A lone phenylalanine, set among small and aliphatic side chains, is the most distinctive residue of this helical site on an HPt domain-containing protein from Gemmobacter. The binder is a 69-residue minibinder that faces the site with its second and third helices.

Target sequence: MFGWFRIEGFLMDLLDTSVIDDVRDALGDDAYLGFVRRMLSEMRGLGPVLTGLQGDPEALAQAAHRAAGSAVSVGASGLHGRLKAIEDSARAGGDCSALVGGLDAEIDATEAAIGALLA

Starting binder: VEEEVARLRRLLAAAPSESAAETLEEHLERALERFEREGGSEEEKIEVIRKLERVVLRQFELHGKTPPQ

Backbone model:
């Protein structure tokens, strides 16, 4: 029970399975996996890119907005939430360095979680 | 089928994520090539198109956008 709840809660924190199921039903698993890898590869290394943009809040917000769109499209709801928080903080003139600092690790975790779901 | 494809193309052109739209458009084009090469019933073709449409409409919902008519 404890381990099951923790694993399921972890996946619910990272993934929106209703979105994933809709896309898998339309494309099939192999094509969905390709779609996910394409979307996430566009975000690979995004942490350093956004760190470099912290002196330009509008550019930072725009990059985060674009990445959030890609994340939500594949059911990466955790990434979507983080990227939206980065976007909102940048537009408010806030400090989003902690959110940006965790970004690449969450991208890796998201890819692993989707891979585990499809396995 | 042609009406369903035309609506799906309009939805894809307005989709909130350009990368997702490009990927889904590629799948639409592959499906259309399969229909032409292999045939299939009208119902089978419509089902494929409607599955893709459902994904695209979901994209609008997830982005908080209203799909075009």
């Amino acid at each position: 029970m404890f381990g099951w709840f923790r694993i399921e809660g972890f996946l619910m924190d990272l993934l929106d399975t209703s979105v994933i199921d809709d896309v898998r039903d339309a494309l099939g698993d192999d094509a969905y996996l390709g779609f996910v890898r394409r979307m996430l590869s566009e975000m690979r290394g995004l942490g350093p890119v956004l760190t470099g943009l912290q002196g330009d809040p509008e550019a930072l917000a725009q990059a985060a907005h674009r990445a959030a769109g890609s994340a939500v499209s594949v059911g990466a709801s955790g990434l979507h939430g983080r990227l939206k928080a980065i976007e909102d903080s940048a537009r408010a003139g806030g400090d989003c360095s902690a959110l940006v600092g965790g970004l690449d690790a969450e991208i890796d975790a998201t890819e692993a979680a989707i891979g585990a779901l499809l396995a | 089928v042609e009406e369903e494809v035309a609506r799906l193309r309009r939805l894809l052109a307005a989709a909130p994520s350009e990368s997702a739209a490009e990927t889904l458009e590629e799948h639409l084009e592959r499906a259309l090539e399969r229909f032409e090469r292999e045939g299939g019933s009208e119902e089978e073709k419509i089902e494929v198109i409607r599955k893709l449409e459902r994904v695209v409409l979901r994209q609008f919902e997830l982005h908080g956008k209203t799909p075009p008519q």

Every structure and every change in binding described here comes from computation, and none from measurement.

At the start, the binder's helix 2 lies against that phenylalanine, target F35, and reaches target A31, R38, M39 and E42. Helix 3 runs past target S18, V19, V23, A26 and L27, and also meets target G69, V72 and S73. Each round makes a mutation in the incumbent, the best design so far, and is judged against it.

## Round 1: E26N

Q: What does E26N do in the binder's helix 2?

A: It is predicted to be harmless. The glutamate forms a salt bridge with target R38, whereas the shorter, neutral asparagine has no lasting partner. Binder H27 also leaves target A31, while binder V55 picks up target D22. The salt bridge appears dispensable, perhaps because water competes for such charged pairs. The incumbent stays.

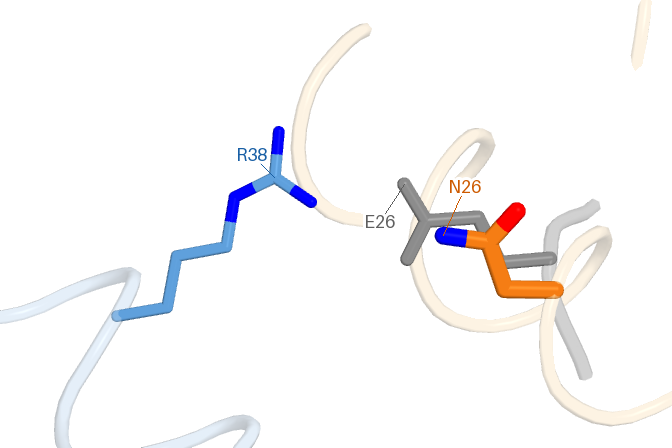
E26N beside target R38, with the old side chain in gray, the new one in orange and target residues in blue. Each close-up shows one of several predicted models, with close polar atoms joined by dashes; the description keeps to bonds found in a majority of the models.

## Round 2: R58F

Q: How does R58F, in helix 3, fare?

A: Predicted binding is greatly reduced. The arginine hydrogen-bonds to target S18, which a phenyl ring cannot do, and the variant cannot be placed reliably on the target. The nearby target D16 and D22 probably suit a flexible cation better than a hydrophobic ring.

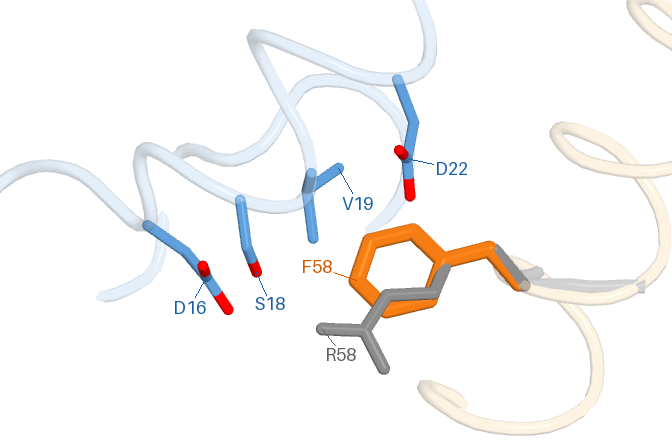
R58F, laid onto the earlier pose, with target D16, S18, V19 and D22.

## Round 3: S17A

Q: What comes of S17A, in the loop before helix 2?

A: Predicted binding is essentially unchanged. The serine only grazes target G69, S70 and S73, and alanine still brushes G69 and S73. The hydroxyl seems to add little in this pose, and the incumbent keeps its serine.

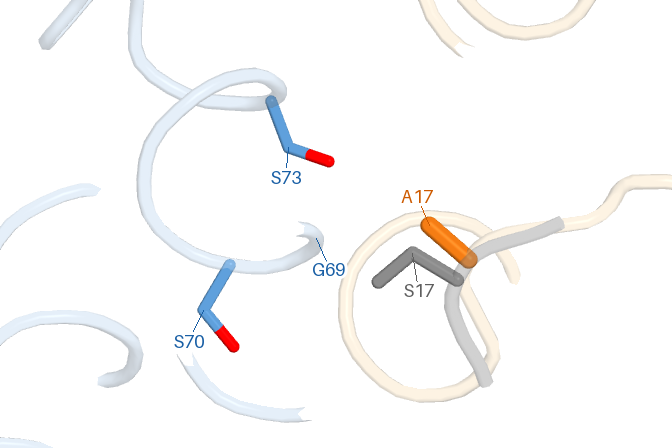
S17A near target G69, S70 and S73.

## Round 4: E26Y

Q: What is the effect of E26Y?

A: This mutation is predicted to be very harmful. Tyrosine removes the charge that pairs with target R38, and the binder's position becomes uncertain. Since asparagine gives up the same salt bridge at no cost, the likelier trouble is the bulk of the ring.

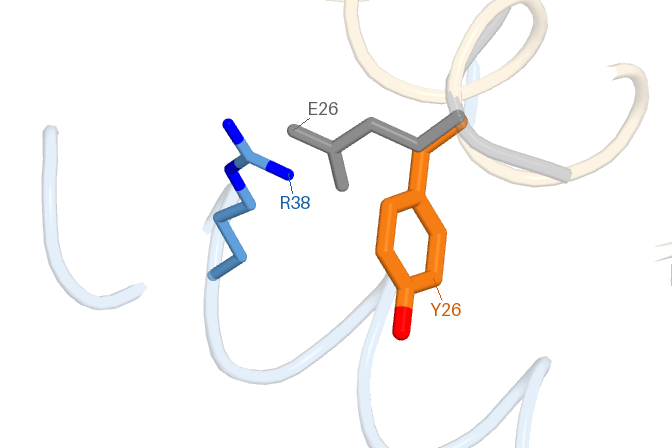
E26Y, laid onto the earlier pose, with target R38.

## Round 5: L24V

Q: How does the design respond to L24V in helix 2?

A: Predicted binding is reduced. The leucine makes only glancing contact with target L27, yet with valine no dependable complex emerges. So light a contact hardly explains the loss. Valine branches close to the backbone and is less at home in a helix, so it may disturb how helix 2 sits.

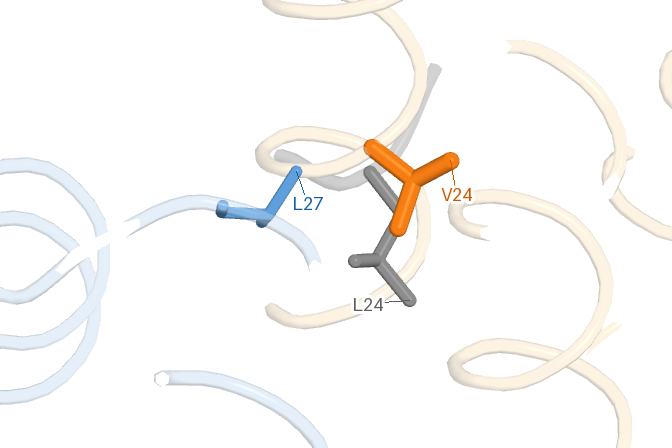
L24V next to target L27.

## Round 6: R54N

Q: Where does R54N, in helix 3, leave the design?

A: It is predicted to be harmful. The arginine just reaches target D25, and the asparagine variant has no well-defined placement. With target D22 also close, a long, positive side chain may supply an attraction that a short, neutral one cannot.

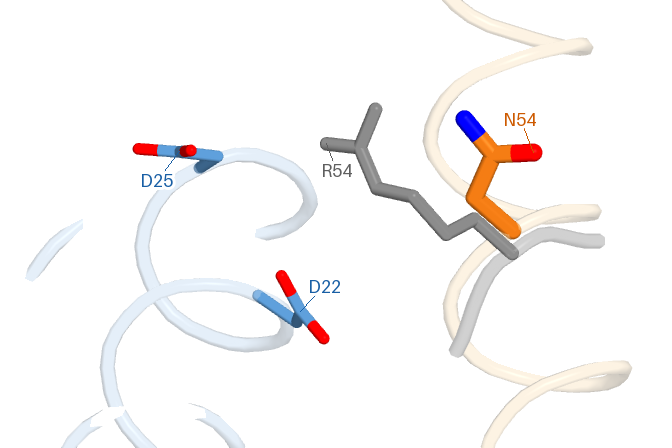
R54N with target D22 and D25.

## Round 7: R58W

Q: What happens with R58W?

A: Predicted binding is sharply reduced. The arginine that bonds to target S18 is gone, and the docking is again unresolved. Tryptophan can donate a hydrogen bond, but it is rigid and uncharged. Both aromatic replacements suggest that this acidic stretch of the target prefers arginine's charge and flexibility.

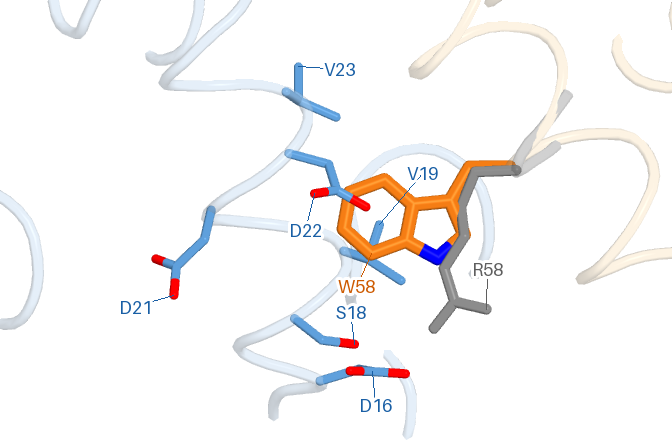
R58W, laid onto the earlier pose, with target D16, S18, V19, D21, D22 and V23.

## Round 8: K51P

Q: What follows from K51P in helix 3?

A: The mutation is predicted to be harmless. Proline rests against target A26 just as lysine does, although binder H27 loses touch with target A31. A small nonpolar contact seems enough here. Proline often disrupts helices, so this tolerance should not be assumed elsewhere. The incumbent retains K51.

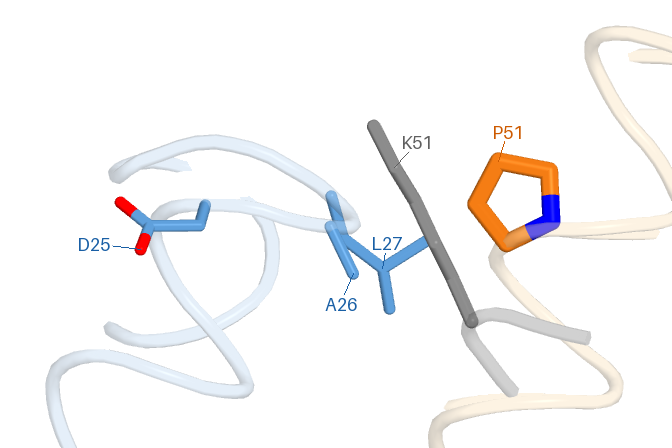
K51P with target D25, A26 and L27.

## Round 9: K51Y

Q: How does K51Y compare with the incumbent?

A: Predicted binding is reduced. Lysine lies against target A26, but with tyrosine the model finds no convincing arrangement. Proline is tolerated without a charge, so the ring's size is the more plausible cause.

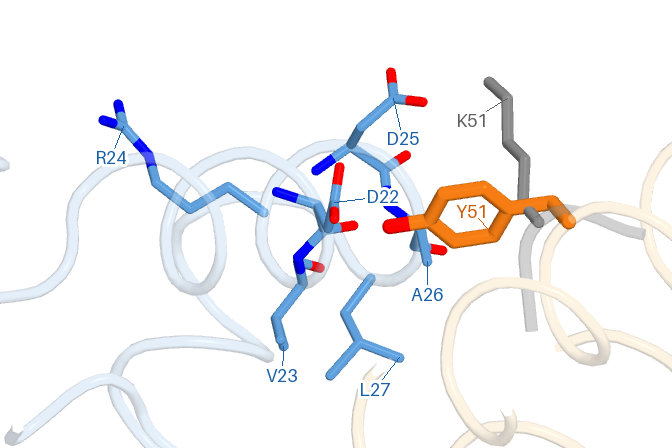
K51Y, laid onto the earlier pose, with target residues D22 through L27.

## Round 10: L52W

Q: What does L52W bring to helix 3?

A: The change is predicted to be harmful. Binder L52 makes a hydrophobic contact with target L27, and the tryptophan variant does not settle into a trustworthy pose. Its fused rings may be too large, or the wrong shape, for the space.

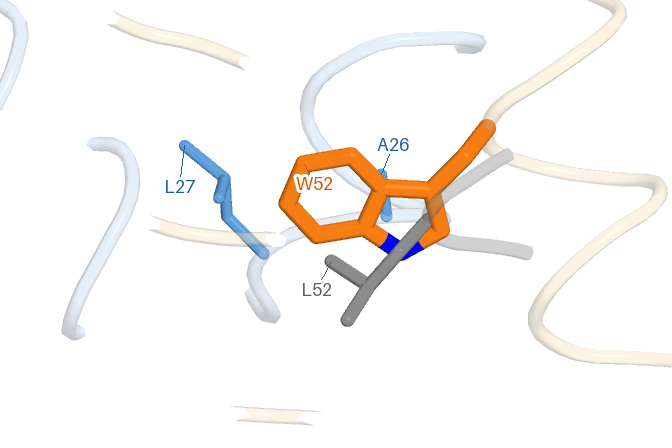
L52W beside target A26 and L27.

## Round 11: L62F

Q: What is the outcome of L62F, further along helix 3?

A: Predicted binding is reduced. The leucine sits against target V19, while the phenylalanine variant leaves the geometry of the complex in doubt. Both side chains are hydrophobic, which suggests that the broad, flat ring fits less well. The starting design is still the incumbent.

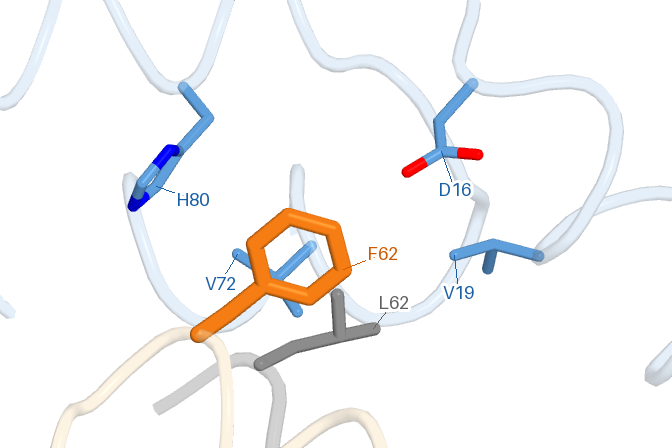
L62F with target D16, V19, V72 and H80.

## Round 12: L52F

Q: What does L52F do?

A: Predicted binding is greatly improved. Phenylalanine keeps the leucine's contact with target L27 and extends it to A26. A single ring plausibly covers this nonpolar patch more fully than leucine, without the bulk of tryptophan.

Other contacts rearrange too. Binder S17 now touches target G69 and hydrogen-bonds to S70, and binder R54 meets target D22. Meanwhile binder Q59 loses its hydrogen bonds to target S73, and binder L62 leaves target V19. L52F is carried forward in the new incumbent.

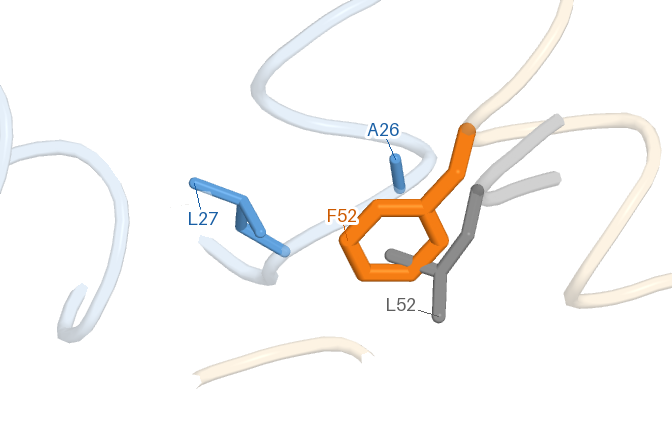
L52F beside target A26 and L27.

## Round 13: L24I

Q: How does L24I fare in this incumbent?

A: It is predicted to be very harmful. Binder L24 now touches both target L27 and F35, and isoleucine holds only F35. Binder H27 also loses target L27, and binder S17 loses target G69 and S70. New contacts do not compensate: binder E22 pairs with target R38, binder V55 meets target L27, and binder Q59 bonds to the backbone of target S73. Isoleucine, like valine, branches near the backbone, so leucine's shape seems to matter.

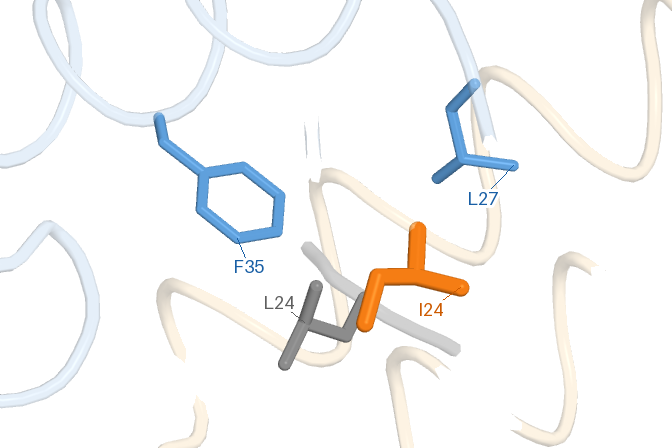
L24I with target L27 and F35.

## Round 14: Q59E

Q: What results from Q59E in helix 3?

A: Predicted binding is strongly reduced. Glutamine nestles against target V72 and S73, whereas glutamate keeps only V72, and the hydrogen bond from binder S17 to target S70 disappears. The two side chains are almost the same shape, which points to the lost amide or the cost of partly burying a charge.

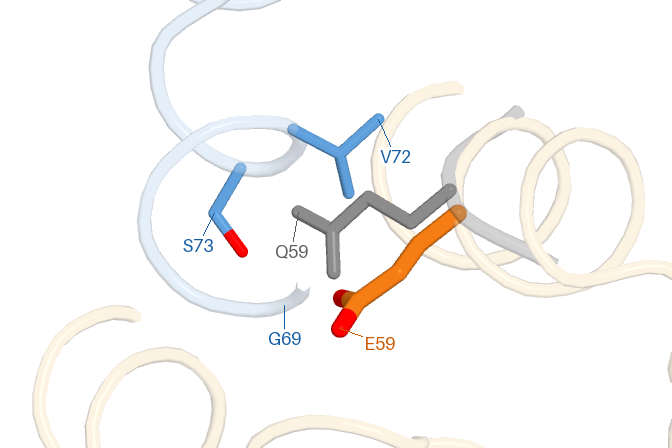
Q59E with target G69, V72 and S73.

## Round 15: Q59I

Q: And what of Q59I?

A: It is predicted to be very harmful. With isoleucine replacing the glutamine that lies against target V72 and S73, the binding mode cannot be pinned down. Being uncharged is evidently not enough. Taken with glutamate, this suggests a need for a neutral, polar side chain that can donate a hydrogen bond.

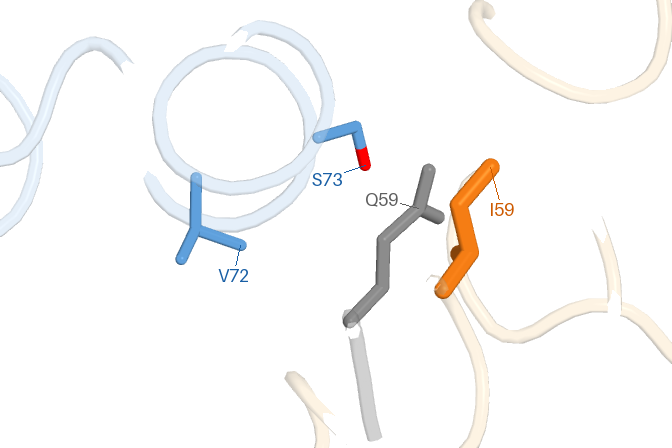
Q59I with target V72 and S73.

## Round 16: A31E

Q: What difference does A31E make in the binder's helix 2?

A: Predicted binding is about the same. Neither alanine nor glutamate has a persistent contact with the target, so the added charge probably has little to act on. The mutation is not carried forward.

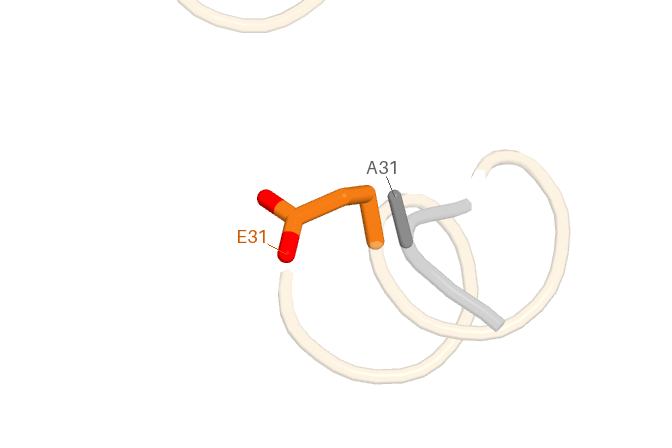
A31E, with no target residue close enough to be drawn.

## Round 17: H27Q

Q: How does H27Q, also in helix 2, turn out?

A: Predicted binding is reduced. The binder's histidine spans target L27 and A31, while glutamine touches only L27. The flat ring may cover this surface better than a flexible amide. The lost A31 contact is unlikely to be the whole reason, since it also vanishes in rounds 1 and 8 without harm.

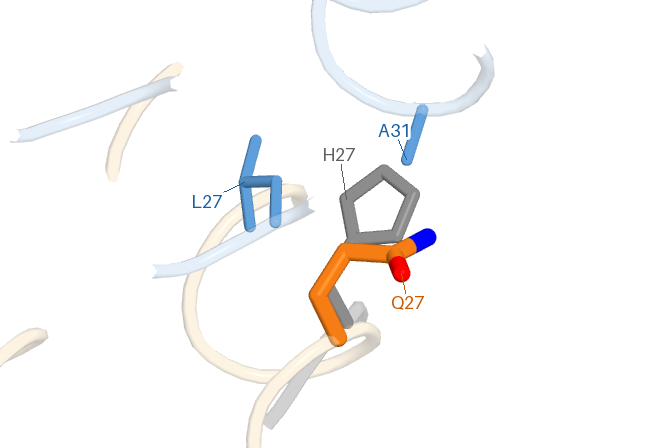
H27Q with target L27 and A31.

## Round 18: H63F

Q: What is the effect of H63F in helix 3?

A: The swap is predicted to be harmful. In the incumbent, histidine lies against target H65, A68 and G69, and hydrogen-bonds to the H65 backbone and to target H80. Phenylalanine touches target G69 and V72 but cannot form those bonds, and binder S17 loses its bond to target S70. The ring's nitrogens appear to be what is missed.

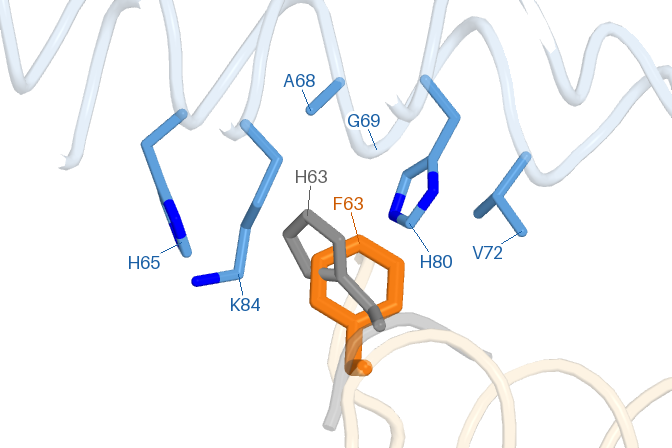
H63F with target H65, A68, G69, V72, H80 and K84.

## Round 19: A20I

Q: What comes of A20I in helix 2?

A: It is predicted to be helpful. Alanine touches target F35, and isoleucine keeps that contact while also reaching target S73, probably filling space that a methyl group leaves open.

The pose shifts as well. Binder T23 meets target L27, and binder Q59 regains its hydrogen bonds to the side chain and backbone of target S73. Binder S17 lets go of target G69 and S70, and binder S19 loses its bond to target E42. The gain may owe as much to this reseating as to the isoleucine's own contacts. A20I joins the incumbent.

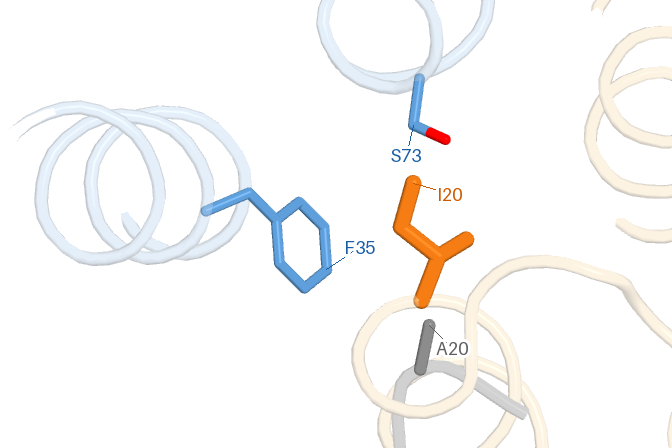
A20I with target F35 and S73, the old binder laid onto the new pose.

## The final design

The best design overall is A20I+L52F. Its predicted binding is greatly improved over the start, and its interface is modelled with confidence.

Final binder: VEEEVARLRRLLAAAPSESIAETLEEHLERALERFEREGGSEEEKIEVIRKFERVVLRQFELHGKTPPQ

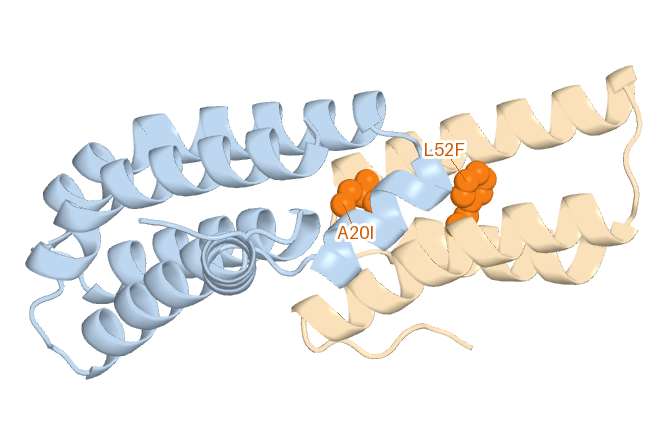
The whole final complex, with the target in pale blue, the binder in pale orange and the side chains at A20I and L52F as orange spheres.

## What this target wants

The predictions favor well-fitted hydrophobic cover over target A26, L27 and F35. On the binder, that means phenylalanine at 52, which meets target A26 in the final model, and isoleucine at 20, against target F35 and S73. Binder T23, L24 and H27 gather around target L27, with leucine preferred at 24 and histidine at 27. Binder V55 covers target V23, and L62 lies against target V19 and V72.

Around this core, the predictions favor long, positive side chains facing the target's acidic stretch. In the final model, binder K51 and R54 form salt bridges with target D25, and binder R58 bonds to target S18. The arginines look more important than the lysine, which proline can replace in the starting design. Near target S73, neutral hydrogen-bonding groups are favored, as supplied by binder Q59 and H63.

The changes predicted to hurt, and so to avoid, are bulky aromatics at binder positions 26, 51, 58 and 62, tryptophan at 52, valine or isoleucine at 24, asparagine at 54, glutamine at 27, glutamate or isoleucine at 59, and phenylalanine at 63. Binder positions 17 and 31 tolerate the mutations tried, and the salt bridge to target R38 appears optional.